Side-chain replacements in a nanobody against Yersinia pestis secreted chorismate mutase

Target, secreted chorismate mutase: QQCGQTAPLINERLSYMKDVAGYKAENHLPIEDRIQEEKVINSAMAQAESLGLNGESIKPLMVAQINAAKAIQYRYRADWLSQPEPGWQPKPLDDVRANIGELSTKILEQIAEELKTCKPAEMGDKAHFINTIRQHNLTSADVEAIFSTFNQVKLK

Starting nanobody: QLQLVESGGGLVQAGGSLRLSCTASGSTYDMGWFRQGPGKEREFVAVIFGKDGSTYYVDSVKGRFTISRDNAKNTLYLQMNSLKSEDTAVYYCAASRFPFFYDAYWGKGTRVTVSS

The site is a helical surface that includes target residues Q36 to E49, D94 to E109, and R13. The binder meets it mainly with its 97–103 loop and positions 49, 51 and 56. Each chain is numbered sequentially, without an antibody scheme. All structures and outcomes here come from computed models of the complex, and none is measured.

1. The first trial makes F49->L in the binder, where the phenylalanine rests against target A46 and Q47. The replacement is predicted to be advantageous, and this design becomes the current lead. Leucine keeps both contacts and adds target S43, so a smaller side chain may fit this helix better.

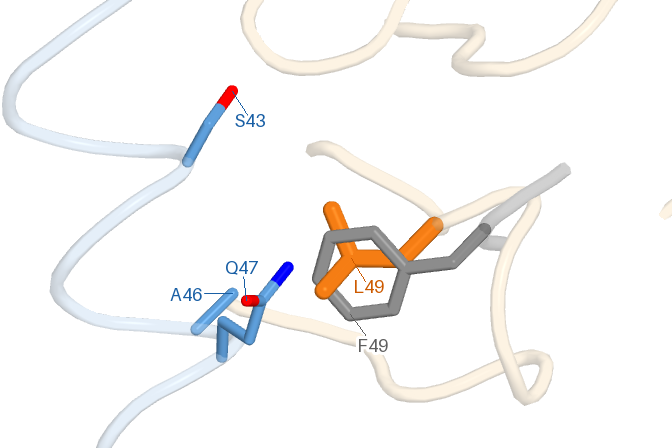
F49->L beside target S43, A46 and Q47, with the old side chain gray, the new one orange and target residues blue. In every panel, a dashed line is a polar contact in that particular model; the text counts only contacts that most of the models share.

2. Binder Y102->E replaces a tyrosine that hydrogen-bonds to target R13 and touches target V40, R97, I100 and G101. The change is predicted to be tolerated, and the current lead stays. Glutamate forms a salt bridge with R13 but loses V40 and G101, perhaps an even trade.

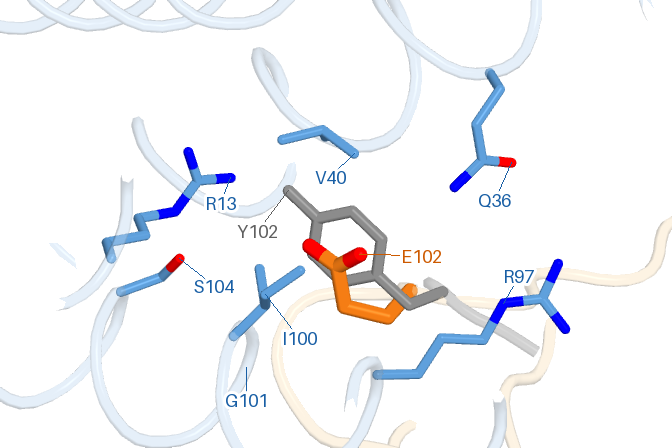
Y102->E with target R13, V40, R97, I100 and G101.

3. Binder Y102->E, facing target R13, is paired with F98->Y, whose original ring lies against target D94, R97 and A98. The pair is expected to hurt and is dropped. The salt bridge forms again, while Y98 loses D94. Since Y102->E alone is neutral, suspicion falls on the new tyrosine.

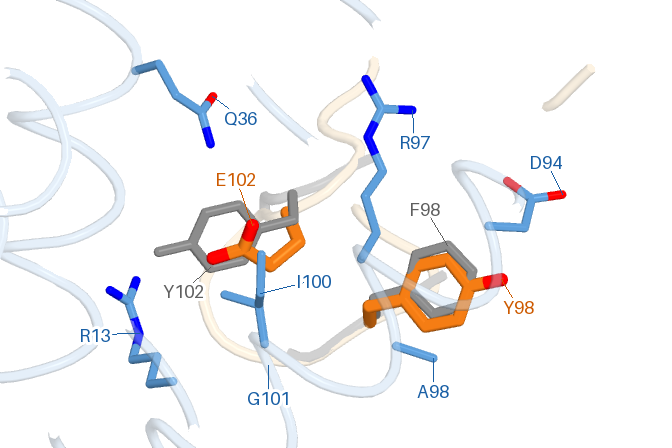
Y102->E and F98->Y with target R13, D94, R97 and A98.

4. Binder F98->W enlarges the ring that meets target D94, R97 and A98. This design is far less likely to bind, by the model, and is set aside. Tryptophan touches only A98, and binder F100 loses target Q47, suggesting that the extra bulk unsettles the loop.

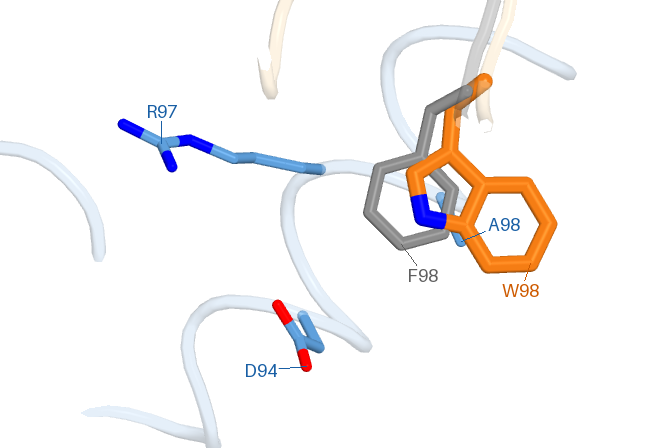
F98->W with target D94, R97 and A98.

5. Binder F98->Y is tried alone against the same three target residues. It is predicted to be damaging and is not kept. Tyrosine retains target R97 and A98 but leaves D94; its hydroxyl may be awkward to accommodate in this design.

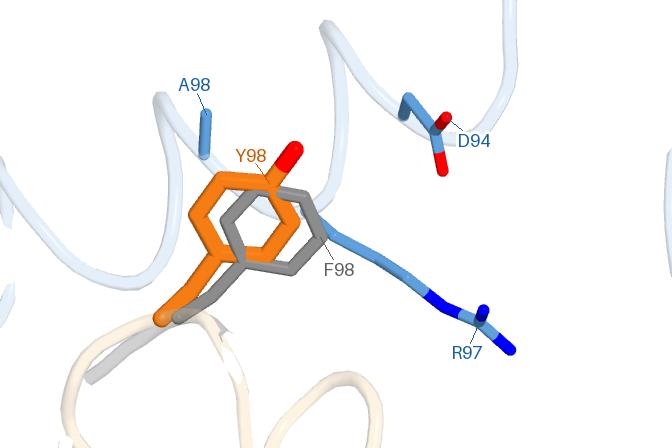
F98->Y with target D94, R97 and A98.

6. Binder F98->Y, beside target D94, now comes with F100->M. The old F100 spans target V40, S43, A44, Q47, G101, S104 and T105. The pair is predicted to be tolerated, leaving the current lead in place. Methionine touches target S43, A44, S104 and L108, while Y98 again lacks D94. Comparison with trial 5 suggests that methionine offsets the tyrosine's cost.

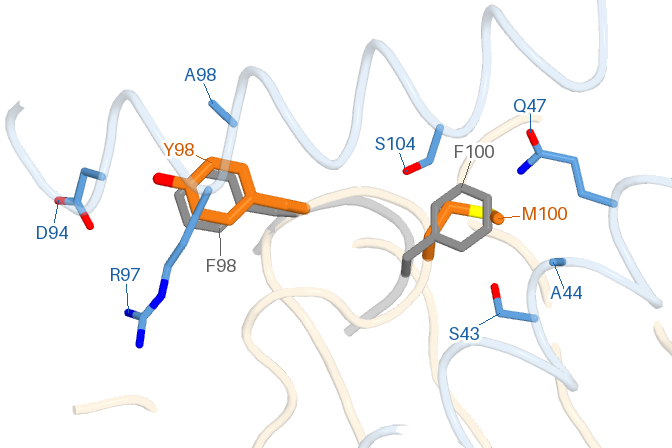
F100->M and F98->Y with target S43, A44, D94, R97, A98 and S104.

7. Binder F100->M and Y102->E replace the ring spanning two target helices and the ring reaching target R13. The result is expected to be a stronger binder, and both are carried forward. M100 touches target S43, A44 and S104, and E102 pairs with R13. Glutamate alone is neutral, so methionine appears to tip the balance, possibly through its flexibility.

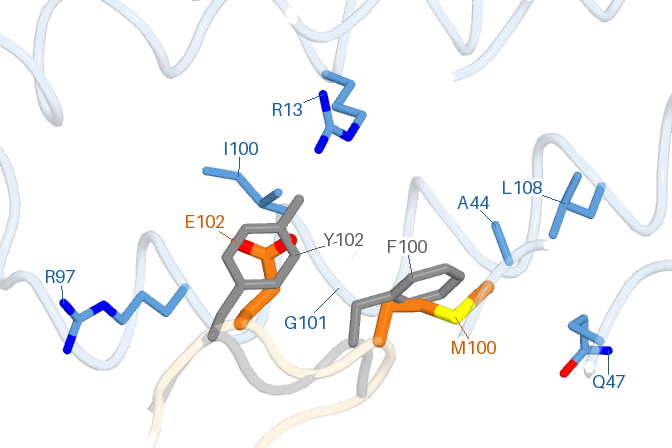
F100->M and Y102->E with target R13, A44, Q47, R97 and I100.

8. Binder F98->Y is made in the new current lead, where F98 still contacts target D94, R97 and A98. It is predicted to be severely damaging and is discarded. Tyrosine keeps all three neighbors and hydrogen-bonds to D94, while binder D52 loses its hydrogen bond to target S50. These contacts do not readily explain so large a drop.

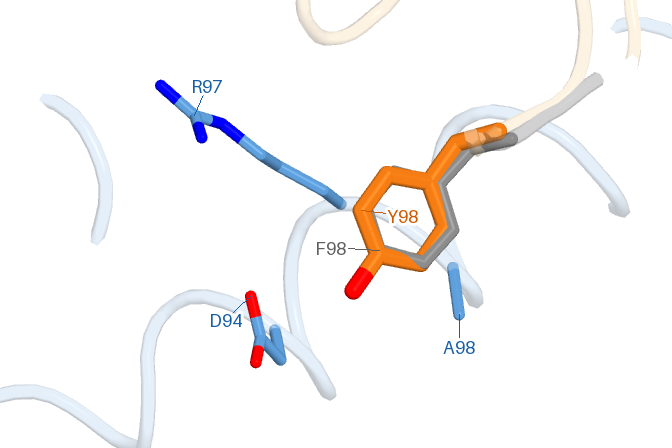
F98->Y beside target D94, R97 and A98.

9. Binder Y56->W accompanies F98->Y. The old Y56 touches target M45 and A46 and hydrogen-bonds to target E56; F98 sits as before. This design is more likely to bind, by the model, and both replacements enter the current lead. W56 spreads over target N42, M45, A46, E49, G55 and E56, and Y98 again bonds to target D94. Only the tryptophan separates this from trial 8, so its broad ring probably supplies the gain.

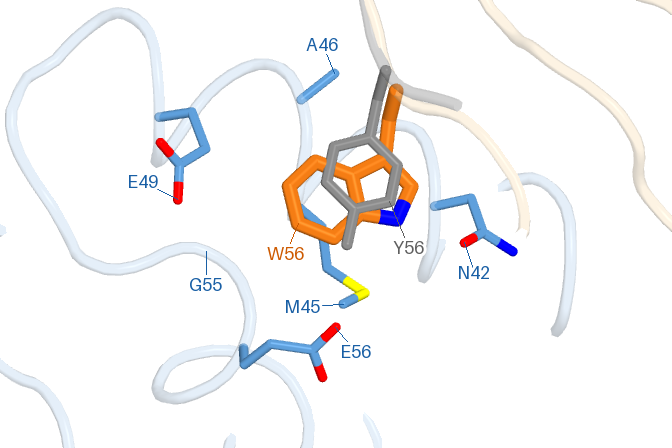
Y56->W with target N42, M45, A46, E49, G55 and E56.

10. Binder L49->F and K51->Q replace a leucine against target S43, A46 and Q47 and a lysine that touches target T105 and pairs with target E109. The result is expected to be a much weaker binder and is dropped. F49 loses S43, and Q51 trades the salt bridge for hydrogen bonds to Q47 and E109. Trial 1 implicates the phenylalanine; the lost charge may add to the cost.

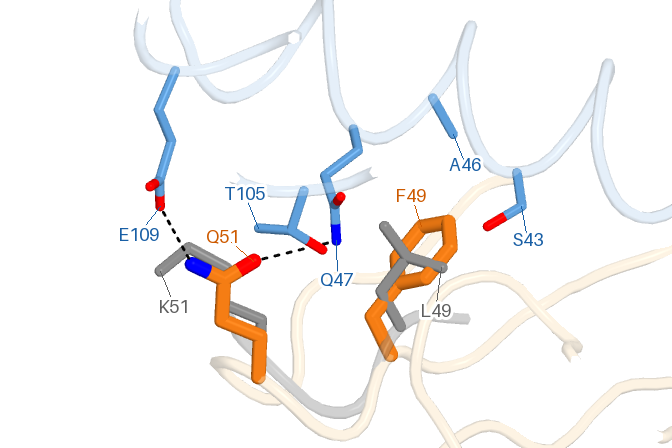
L49->F and K51->Q with target S43, A46, Q47, T105 and E109.

11. Binder R97->F removes an arginine that pairs with target D94 but lies near the target's own R97. It is predicted to be tolerated, with no change of current lead. Phenylalanine finds no lasting contact, so the lost attraction and the relieved repulsion may roughly cancel.

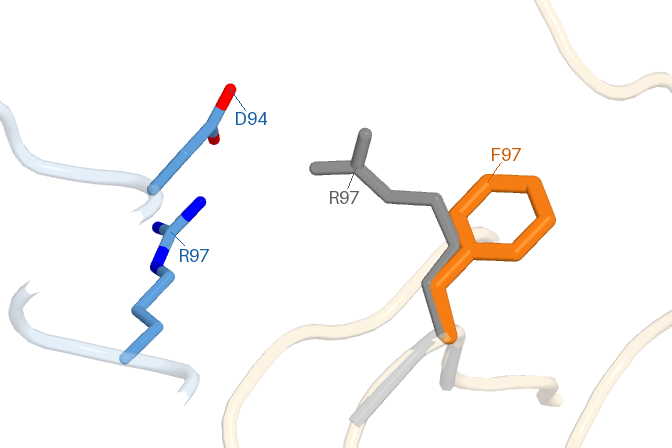
Binder R97->F with target D94 and R97.

12. Binder P99->Q replaces a proline resting on target G101. It is expected to help and joins the current lead. Glutamine keeps that contact and adds a hydrogen bond to target T105. Proline's side chain cannot make such a bond, which plausibly explains the gain.

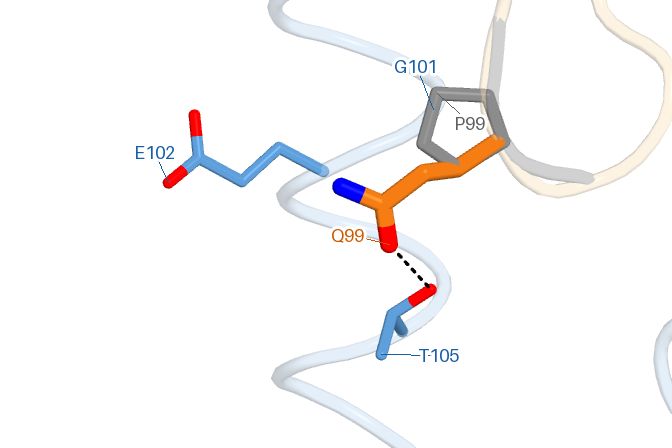
P99->Q with target G101, E102 and T105.

13. Binder W56->S removes the ring covering the target patch from N42 to E56. The design is less likely to bind, by the model, so tryptophan stays. Serine reaches only target A46 and is probably too small to cover this surface.

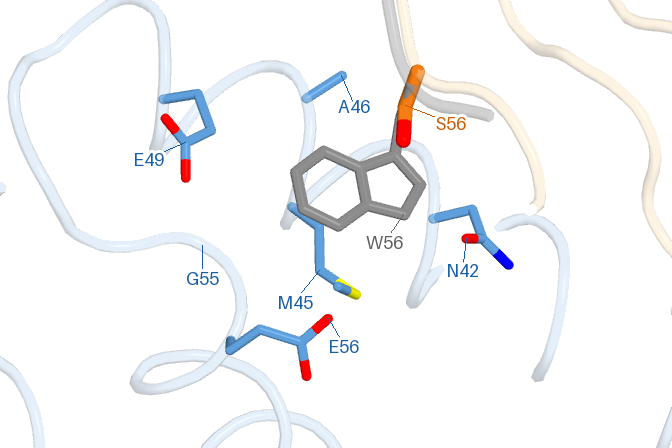
W56->S with target N42, M45, A46, E49, G55 and E56.

14. Binder W56->Y and M100->F restore two starting residues. W56 covers the same patch, and M100 meets target S43, A44, Q47 and S104. The pair is expected to hurt greatly and is not kept. Y56 loses target N42, G55 and E56, while F100 adds target T105 and L108. The lost coverage may matter, though this trial cannot divide the cost.

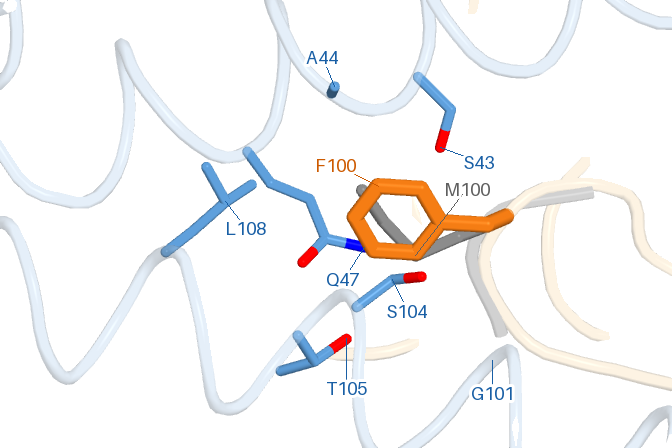
M100->F with target S43, A44, Q47, S104, T105 and L108.

15. Binder W56->Y alone changes the ring over target N42 to E56. It is predicted to be strongly damaging, and the current lead stands. Tyrosine holds only target M45, A46 and E49, supporting the value of tryptophan's wider reach. Coverage does not explain why tyrosine fares worse than serine.

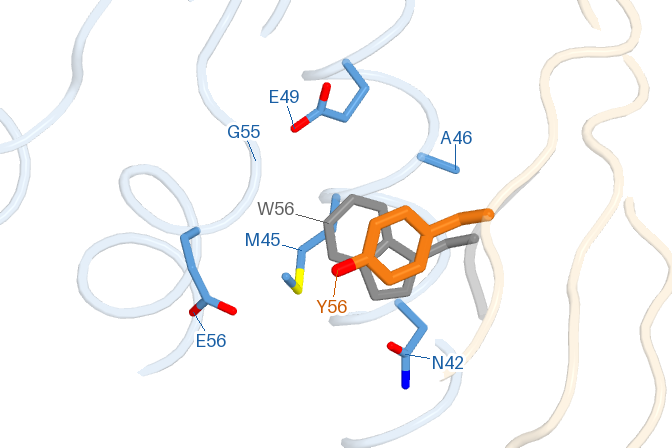
W56->Y with target N42, M45, A46, E49, G55 and E56.

16. Binder F101->Q replaces a residue that touches target K39 and has a backbone hydrogen bond with target Q36. The design is about as likely to bind, by the model, and is not adopted. Glutamine instead meets target R97 and I100, bonding to the backbone of the former, so new contacts may compensate for the old.

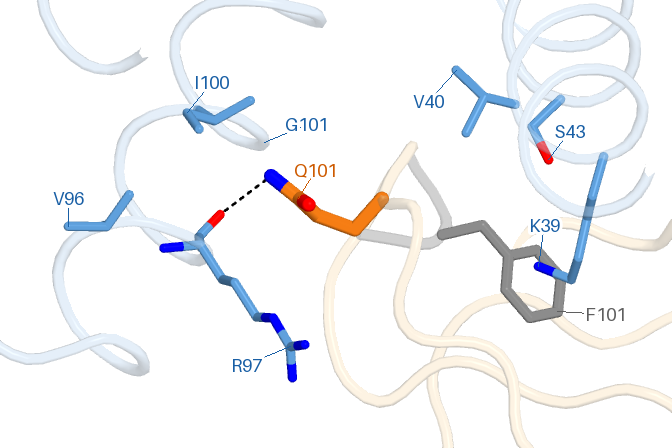
F101->Q with target K39, R97 and I100.

17. Binder L49->T and Y98->N shrink the leucine against target S43, A46 and Q47 and the tyrosine against target D94, R97 and A98. Together they are predicted to be tolerated, and the current lead remains. Threonine only grazes its neighbors, and asparagine keeps just A98. Gains elsewhere, including a hydrogen bond from binder D30 to target S43, may make up the difference.

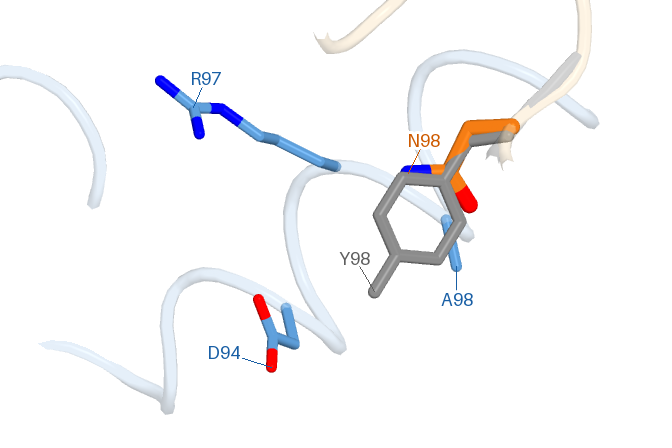
Y98->N with target D94, R97 and A98.

18. Binder S54->Q comes with E102->L. The serine touches target A46 and hydrogen-bonds to target S50; the glutamate pairs with target R13 and touches target R97, I100 and G101. The result is expected to be a weaker binder and is dropped. Q54 lies against target A46, E49 and S50 without the hydrogen bond, and L102 loses R13 while gaining a backbone bond with target Q36. Either lost polar interaction could be responsible.

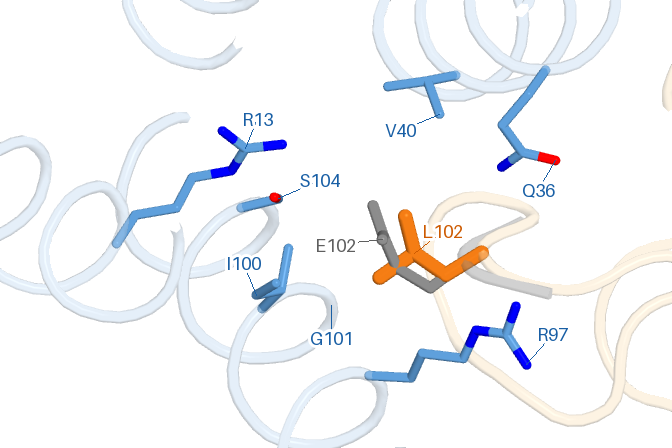
E102->L with target R13, Q36, R97, I100 and G101.

The best design overall comes from trial 12 and carries F49->L, Y56->W, F98->Y, P99->Q, F100->M and Y102->E. It is expected to be a much stronger binder than the start, and its interface is predicted with confidence.

Final nanobody: QLQLVESGGGLVQAGGSLRLSCTASGSTYDMGWFRQGPGKEREFVAVILGKDGSTWYVDSVKGRFTISRDNAKNTLYLQMNSLKSEDTAVYYCAASRYQMFEDAYWGKGTRVTVSS

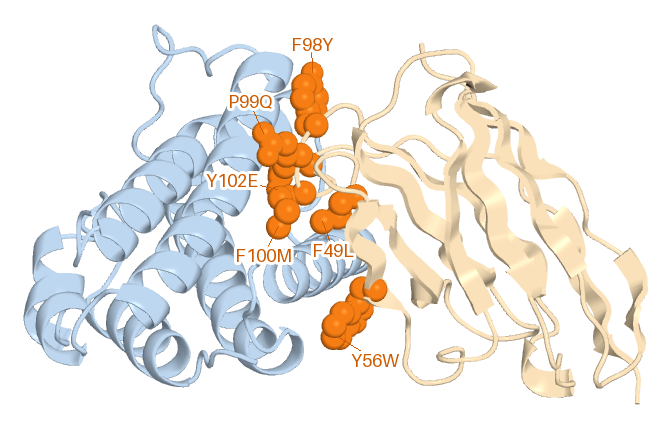
The final complex, with the target pale blue, the binder pale orange and side chains that differ from the start as orange spheres.

For this target, the predictions favor a broad tryptophan at binder position 56, over target M45 and A46, and nonaromatic hydrophobic side chains near target S43: leucine at 49 and, in the combinations tried, methionine at 100. They also favor glutamine at 99, hydrogen-bonding to target T105. Lysine at 51 opposite target E109, serine at 54 beside target S50, and glutamate or tyrosine at 102 facing target R13 look worth keeping, although those interactions are only removed in paired replacements.

Binder positions 97 and 101 each accept the one alternative tried. Position 98 depends on its surroundings: tyrosine is carried along with W56 but is predicted to hurt on its own. The predictions argue against tryptophan at 98, tyrosine or serine at 56, and a return to phenylalanine at 49.